User: A tyrosine, the site's only aromatic residue, sits on a glutamate-rich helix of my target, a bacterial HicB-like antitoxin domain-containing protein.

The target sequence is: MQRRFKVILEKNDSNGYTVTVPALPGCVTQGKNKSEALERIREAIQGYLEALEIEGLPMPESDIDVAEVEVAYGV

The starting antibody Fv is: VH: QVQLVQSGAEVKKPGASVKVSCKASGYTFTNYDIHWVRQAPGQGLEWMGWIFPKSGSTNYAQKVQGRVTMTADTSTSTAYMDLRSLRSDDTAVYYCARFTSPWGLNVWGQGTTVTVSS VL: DIVMTQTPLSLSVTPGQPASISCKSSQSLVISNGGNLLYWYLQKPGQPPQLLIYEASNRASGVPDRFSGSGSGTDFTLKISRVEAEDVGIYYCMQTRGSTYTFGQGTKVEIK

The predicted pose of the binder on its target:
């Protein structure tokens, strides 16, 4: 079964990325570039969900949504 | 059950190498990093590095950079830590541990005693 | 490397009394969502370390509620509300915020 999770990538001070998963409390990883960071967070998500399953703990029921809004200011 | 089982104790002379194995069971080996942590007699815990088994990517502590190689064999679900050019201050118990975000190093092997003496 | 400094390095506690261990990091352990990448471990005599607290304040599965973690940024505390004989061992804090992970020096807890 495939599920989609939104992730947040942020550049960190060491030219790498920190990645968090809003729908999975505490799930975080880092990578030296975007490609590695995305690969590592995908594996972290799989490990997170598998660990919950092995322990018989509840799975997250929904992901978050992301939107863009345009605003006018300063002119 | 989730489990990490390490190879047995080793006695080595200065200048030799040691390779410690860590066999995983009860989970999907390629979903998690394997970390290595050592503890010299009467001392605290020292993190040595991690390996991401799916890609073979590694990251090492500066103190052991250049002397350590961490590898993984996904067909046997086994991680390895190879430490070269052994010195007496490498005498320690070597642990493997599985990292799972957000829980950290929450599954540990039993430890492997490595003694380096002339 | 992020340096982790624990105080005290040794505690001798009467059974049933509280204990408190401080861990200070040389750099902030906060990530952008406000979480802190700080962990507490107990190593009982002759055993591998075992996880007590993850991400500063969350108890691991099976850890008694007499253990609690608190703090943020660079200052963290582990508290044991009533120390029991089975709590004897060495307590370590660990950070995972940096590219390399580091442990504090350890705090030995004994019953007197």
């Amino acid at each position: 079964m495939q599920r989609r999770f939104k992730v947040i990538l942020e550049k960190n001070d060491s030219n790498g990325y920190t990645v968090t998963v809003p729908a999975l409390p505490g799930c975080v990883t880092q990578g030296k570039n975007k490609s590695e960071a995305l690969e590592r967070i995908r594996e972290a998500i799989q490990g997170y969900l598998e660990a919950l399953e092995i322990e018989g703990l509840p799975m997250p029921e929904s992901d978050i949504d992301v939107a863009e809004v345009e605003v006018a200011y300063g002119v | 059950q989730v489990q990490l089982v390490q190879s047995g104790a080793e006695v080595k002379k200065p200048g030799a190498s040691v390779k410690v194995s860590c066999k995983a069971s009860g989970y999907t080996f390629t979903n998690y990093d394997i970390h290595w942590v050592r503890q010299a007699p009467g001392q605290g815990l020292e993190w040595m590095g991690w390996i991401f088994p799916k890609s073979g990517s590694t990251n090492y502590a500066q103190k052991v950079q250049g002397r350590v190689t961490m590898t993984a064999d996904t067909s046997t679900s086994t991680a390895y830590m190879d430490l070269r050019s052994l010195r007496s201050d490498d005498t320690a118990v070597y642990y493997c541990a599985r990292f799972t975000s957000p829980w950290g190093l929450n599954v540990w092997g039993q430890g492997t005693t490595v003694t380096v003496s002339s | 490397d992020i340096v982790m400094t624990q105080t005290p390095l040794s505690l001798s506690v009467t059974p049933g009394q509280p204990a408190s261990i401080s861990c200070k990091s040389s750099q902030s352990l906060v990530i952008s969502n406000g979480g802190n990448l700080l962990y507490w471990y107990l190593q009982k005599p002759g055993q591998p370390p075992q996880l007590l607290i993850y991400e500063a304040s969350n108890r691991a599965s099976g850890v008694p509620d007499r253990f609690s973690g608190s703090g943020s940024g660079t200052d963290f505390t582990l508290k044991i509300s009533r120390v029991e004989a089975e709590d004897v061992g060495i307590y370590y804090c660990m950070q995972t915020r940096g590219s390399t992970y580091t442990f504090g020096q350890g705090t030995k807890v004994e019953i007197k």

How should I read the comparisons?

Reply: Structures and outcomes alike are computed, with no experiment behind them. Numbering is sequential along each chain. HC and LC mark the binder's heavy and light chains; residues with neither label belong to the target. The reference is the best design so far.

User: Is HC P102M expected to keep, gain or lose binding?

Reply: It is likely to lose a great deal. HC Pro102, in CDR-H3, rests against Gly26 and Tyr48, whereas the methionine variant cannot be placed reliably. Proline's compact ring may both fit here and hold the loop's shape.

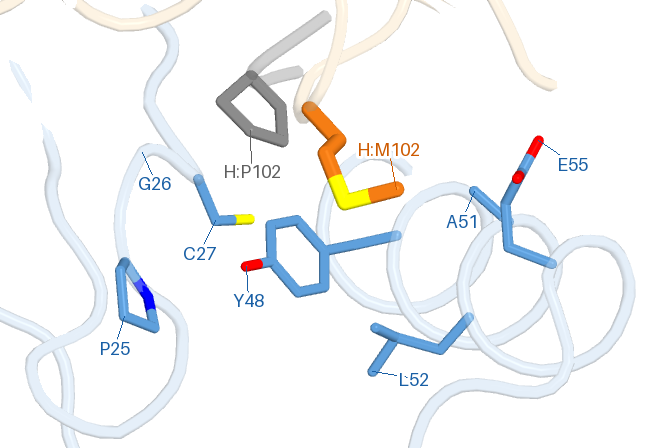
HC P102M near Gly26 and Tyr48, with the old side chain gray, the new one orange and target residues blue. These views use one predicted model apiece and draw its polar contacts as dashes; some don't hold up in repeat predictions, and the text doesn't count them.

User: Is it true that LC G98Q would leave binding unaffected?

Reply: Yes, predicted binding is essentially unaffected, so the reference stays. Glycine and glutamine both only graze Gln30 from this CDR-L3 position.

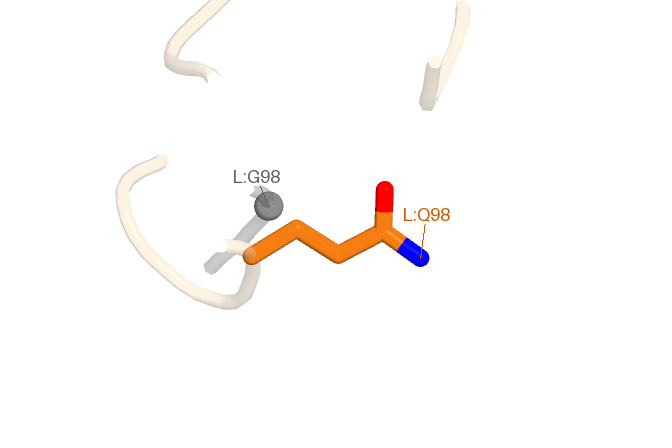
LC G98Q, with no target residue close enough to draw.

User: Would HC W103V be preferred over the reference?

Reply: No, the reference is predicted to bind far better. HC Trp103, in CDR-H3, lies against Tyr48 and Leu52. Valine yields no dependable pose, probably because it cannot span that hydrophobic patch.

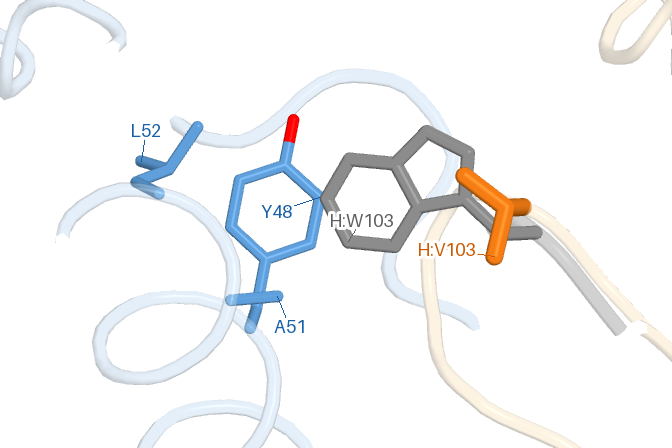
HC W103V beside Tyr48, Ala51 and Leu52.

User: How would LC L37I change the interaction?

Reply: It is expected to weaken it. LC Leu37, in CDR-L1, touches Val28, and with isoleucine the docking becomes uncertain. Both are hydrophobic, so branching nearer the backbone may be the difficulty.

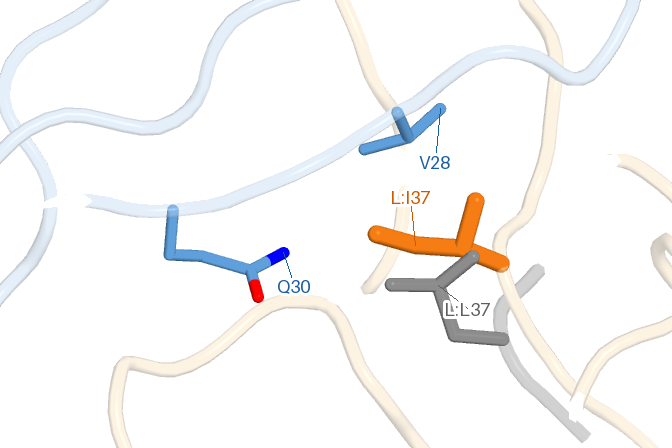
LC L37I beside Val28 and Gln30.

User: Is HC Y27K an improvement or a regression?

Reply: A large predicted regression, with no settled pose. HC Tyr27 only brushes Glu50 and Ile54, so its contacts don't explain this. The ring may support CDR-H1 itself.

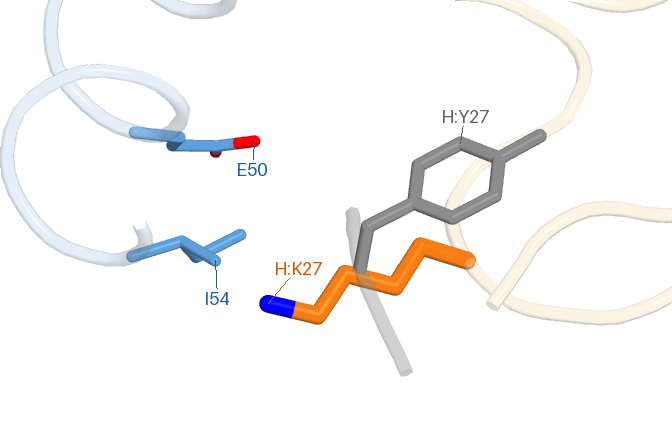
HC Y27K near Glu50 and Ile54.

User: Should I expect HC W103I to keep, gain or lose binding?

Reply: It is likely to lose heavily. No reliable arrangement replaces tryptophan's contact with Tyr48 and Leu52. Together with valine, this suggests that hydrophobicity without a broad ring is insufficient.

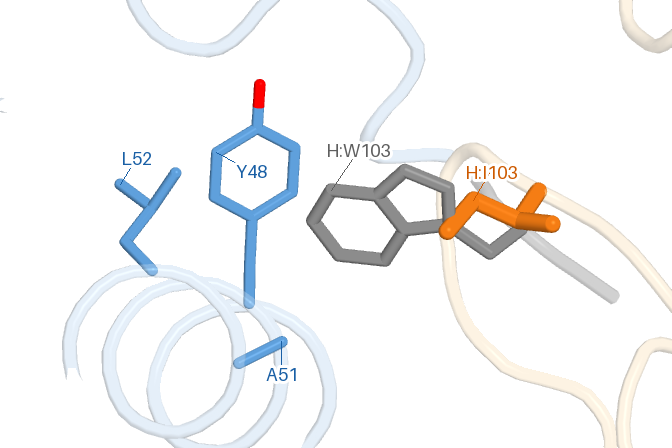
HC W103I beside Tyr48, Ala51 and Leu52.

User: Would HC Y32W leave binding unaffected?

Reply: No, predicted binding drops sharply. HC Tyr32, in CDR-H1, nestles against Gly47 and Glu50, hydrogen bonding to Glu50 and the Gly47 backbone. The tryptophan variant has no trustworthy pose, plausibly because it adds bulk and lacks the hydroxyl.

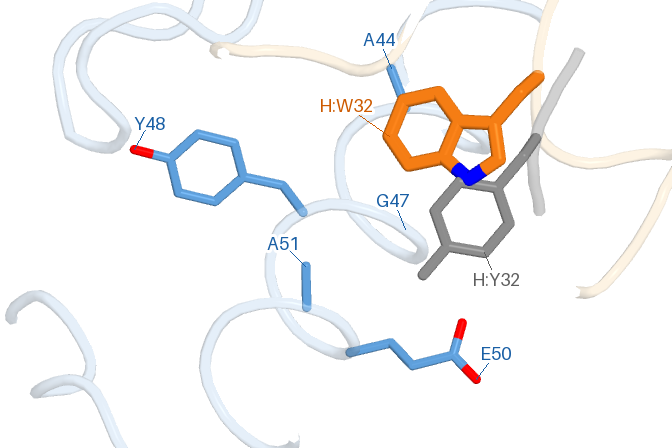
HC Y32W near Gly47, Tyr48 and Glu50.

User: Would HC Y27P engage the target better than the reference?

Reply: No, the reference is modelled to bind far better. Tyrosine's faint contact with Glu50 and Ile54 again gives way to uncertain docking. Both replacements fit the idea that the ring shapes CDR-H1.

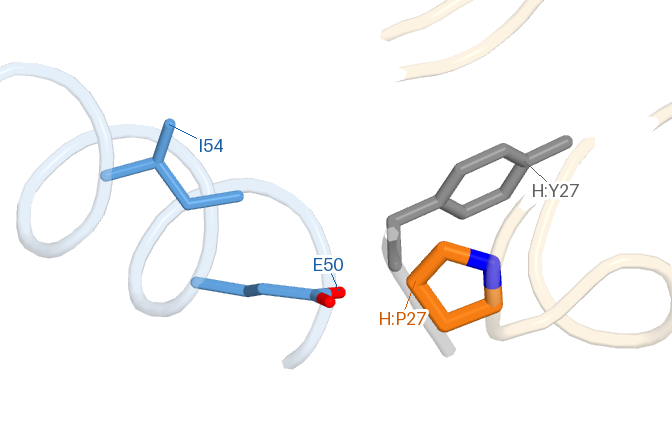
HC Y27P near Glu50 and Ile54.

User: How would HC S101M alter the interaction?

Reply: It likely wouldn't change its strength. HC Ser101, in CDR-H3, touches Cys27 and hydrogen bonds to the Gly26 and Val28 backbones. Methionine instead presses against Cys27, Val28 and Tyr48, while HC Trp103 exchanges Tyr48 for Leu57. New packing may offset the lost bonds. The starting design remains the reference.

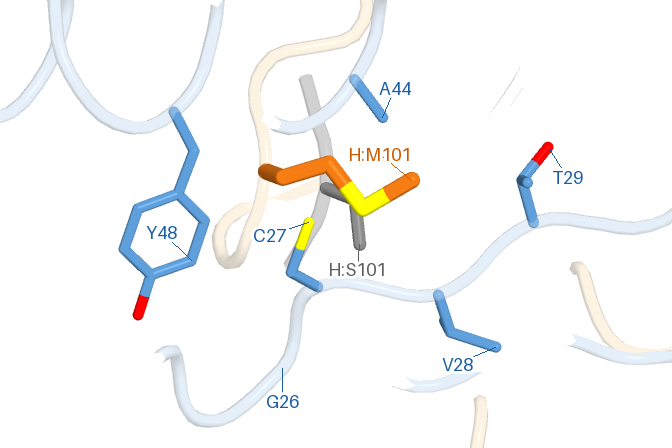
HC S101M among Gly26, Cys27, Val28 and Tyr48.

User: For binding, is LC S99L an improvement or a regression?

Reply: A predicted improvement, and it becomes the reference. LC Ser99, in CDR-L3, has no consistent contact, whereas leucine lies on Gln30 and Gly31. It probably covers strand surface that glycine leaves open. Elsewhere, HC Asp33 gains a backbone hydrogen bond with Glu43, bringing like charges close, and HC Lys54 stops packing there.

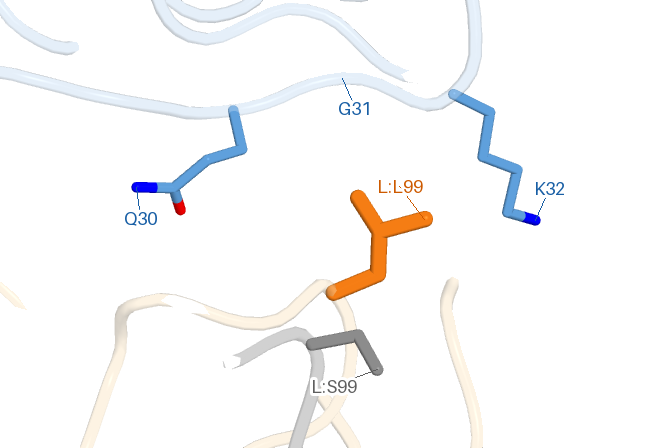
LC S99L beside Gln30, Gly31 and Lys32.

User: Is LC R97M expected to keep, gain or lose binding?

Reply: It is likely to gain, and the mutation is carried forward. In the current reference, LC Arg97 of CDR-L3 hydrogen bonds to Asn12 and Thr18; methionine instead makes a backbone hydrogen bond with Gln30. HC Phe52 gains Arg40, HC Lys54 regains Glu43, and HC Asp33 loses both its bond and its charge conflict with Glu43. The benefit may come from this wider resettling.

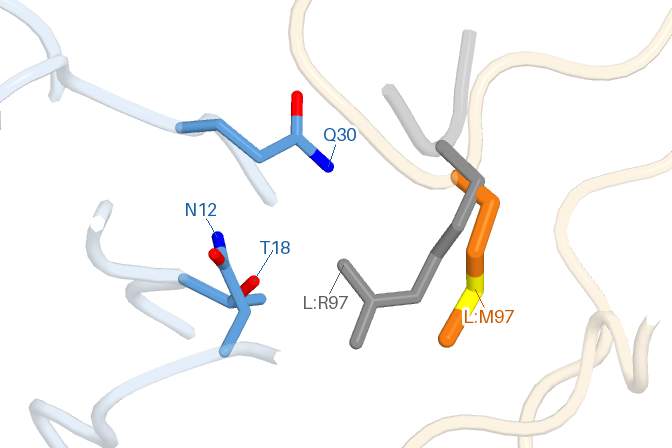
LC R97M near Asn12, Thr18 and Gln30.

User: Is it true that HC T28H would leave binding unaffected?

Reply: Essentially yes, by prediction, so threonine stays. Both residues hydrogen bond to Glu50 from CDR-H1 through backbone and side chain. Histidine also leans on Glu50, without evident benefit.

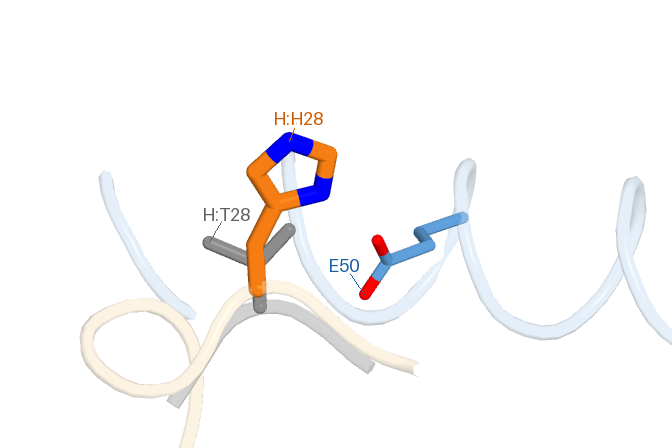
HC T28H beside Glu50.

User: Would LC L99Y be preferred over the reference?

Reply: No, the reference is expected to bind better. LC Leu99 now covers Gln30, Gly31 and Lys32, while tyrosine gives up Gln30. HC Phe52 also loses Arg40, and HC Asp33 again nears Glu43. Leucine seems to offer more reach than serine and a better fit than a rigid ring.

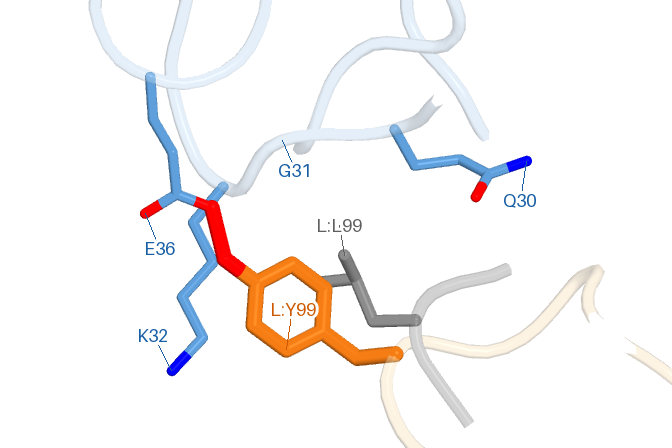
LC L99Y near Gln30, Gly31, Lys32 and Glu36.

User: How would HC N31Y change the interaction?

Reply: It is predicted to strengthen it, so this round sets a new reference. HC Asn31, in CDR-H1, touches Gln46 and Gly47. Tyrosine keeps both, reaches Glu50 and hydrogen bonds to Gln46. A ring with a polar tip appears to suit this helix face.

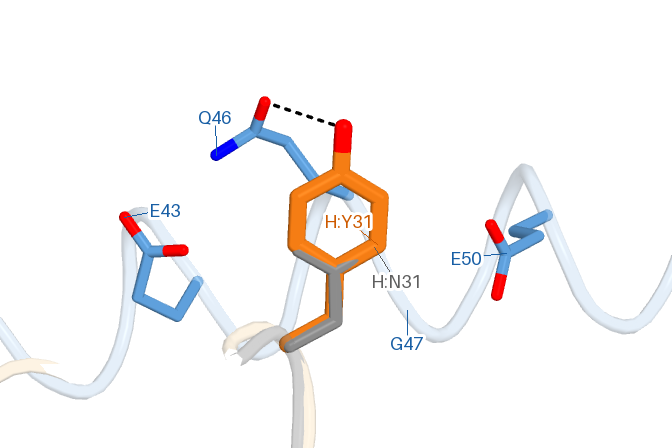
HC N31Y near Gln46, Gly47 and Glu50.

User: Is HC Y31E an improvement or a regression?

Reply: A large computed regression. Glutamate still touches Gln46 and Gly47, but loses the hydrogen bond and puts negative charge beside Glu50. Repulsion probably contributes, and a salt bridge gained between HC Lys54 and Glu43 does not compensate.

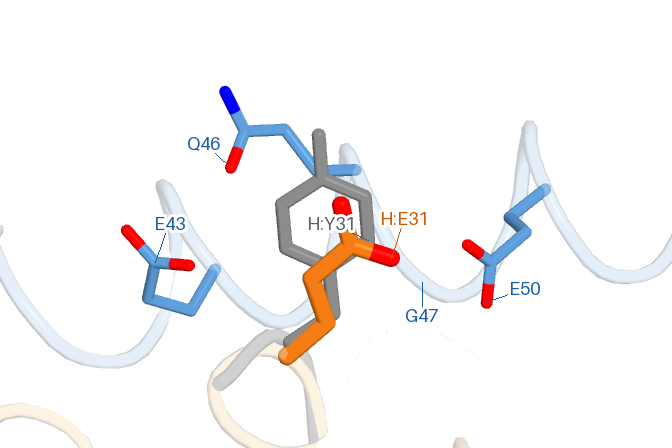
HC Y31E near Glu43, Gln46 and Glu50.

User: Would HC Y31H keep, gain or lose binding?

Reply: It is likely to keep it, and tyrosine stays. Histidine retains Gln46 and Gly47, loses Glu50, and moves the hydrogen bond to Glu43, which also gains a salt bridge with HC Lys54. Either polar ring apparently serves.

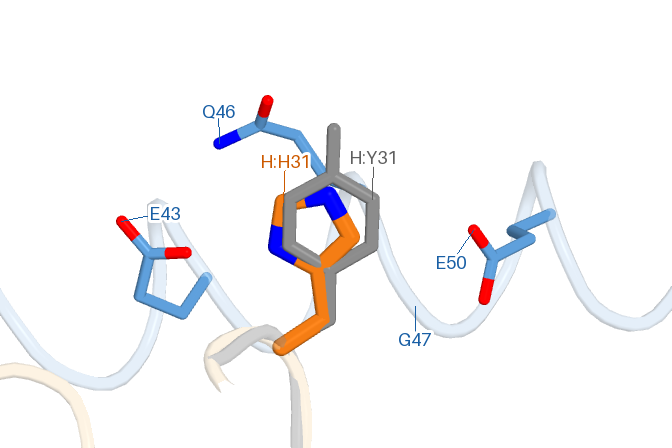
HC Y31H near Glu43, Gln46 and Gly47.

User: Would HC F52H leave binding unaffected?

Reply: No, predicted binding drops. HC Phe52, in CDR-H2, lies across Glu39, Arg40 and Glu43, while histidine misses Arg40. Contacts elsewhere also go, including the bond from HC Tyr31 to Gln46. The larger, nonpolar ring may better cover the hydrocarbon stems of these charged side chains.

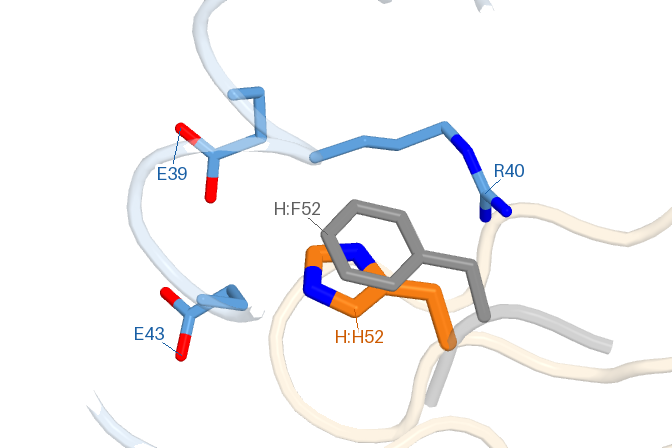
HC F52H beside Glu39, Arg40 and Glu43.

User: Which design comes out best overall?

Reply: The one with HC N31Y and LC R97M/S99L. Its modelled interface is confident, and it is predicted to bind far better than the start.

Its sequence is: VH: QVQLVQSGAEVKKPGASVKVSCKASGYTFTYYDIHWVRQAPGQGLEWMGWIFPKSGSTNYAQKVQGRVTMTADTSTSTAYMDLRSLRSDDTAVYYCARFTSPWGLNVWGQGTTVTVSS VL: DIVMTQTPLSLSVTPGQPASISCKSSQSLVISNGGNLLYWYLQKPGQPPQLLIYEASNRASGVPDRFSGSGSGTDFTLKISRVEAEDVGIYYCMQTMGLTYTFGQGTKVEIK

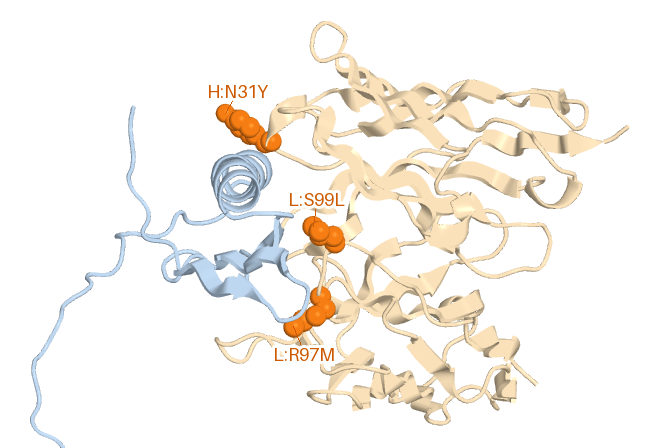
The final complex, with the target pale blue, the binder pale orange, and HC N31Y and LC R97M/S99L as orange spheres.

User: What does this target want from a binder?

Reply: The predictions favor rings along its helix: HC Phe52 over Glu39, Arg40 and Glu43, tyrosine or histidine at HC 31 near Gln46, HC Tyr32 bonding to Gly47 and Glu50, and HC Pro102 and HC Trp103 on the patch formed by Tyr48, Ala51 and Leu52. HC Asp33 pairs with Arg40, though no round tests it.

Along the strand from Val28 to Gly31, they favor leucine at LC 37 and LC 99, and methionine over arginine at LC 97. HC 28, HC 101 and LC 98 each tolerate the one alternative tried.

They disfavor negative charge at HC 31, smaller aliphatic residues at HC 103, tryptophan at HC 32, histidine at HC 52, methionine at HC 102 and tyrosine at LC 99. They also favor keeping HC Tyr27, however little of the target it touches.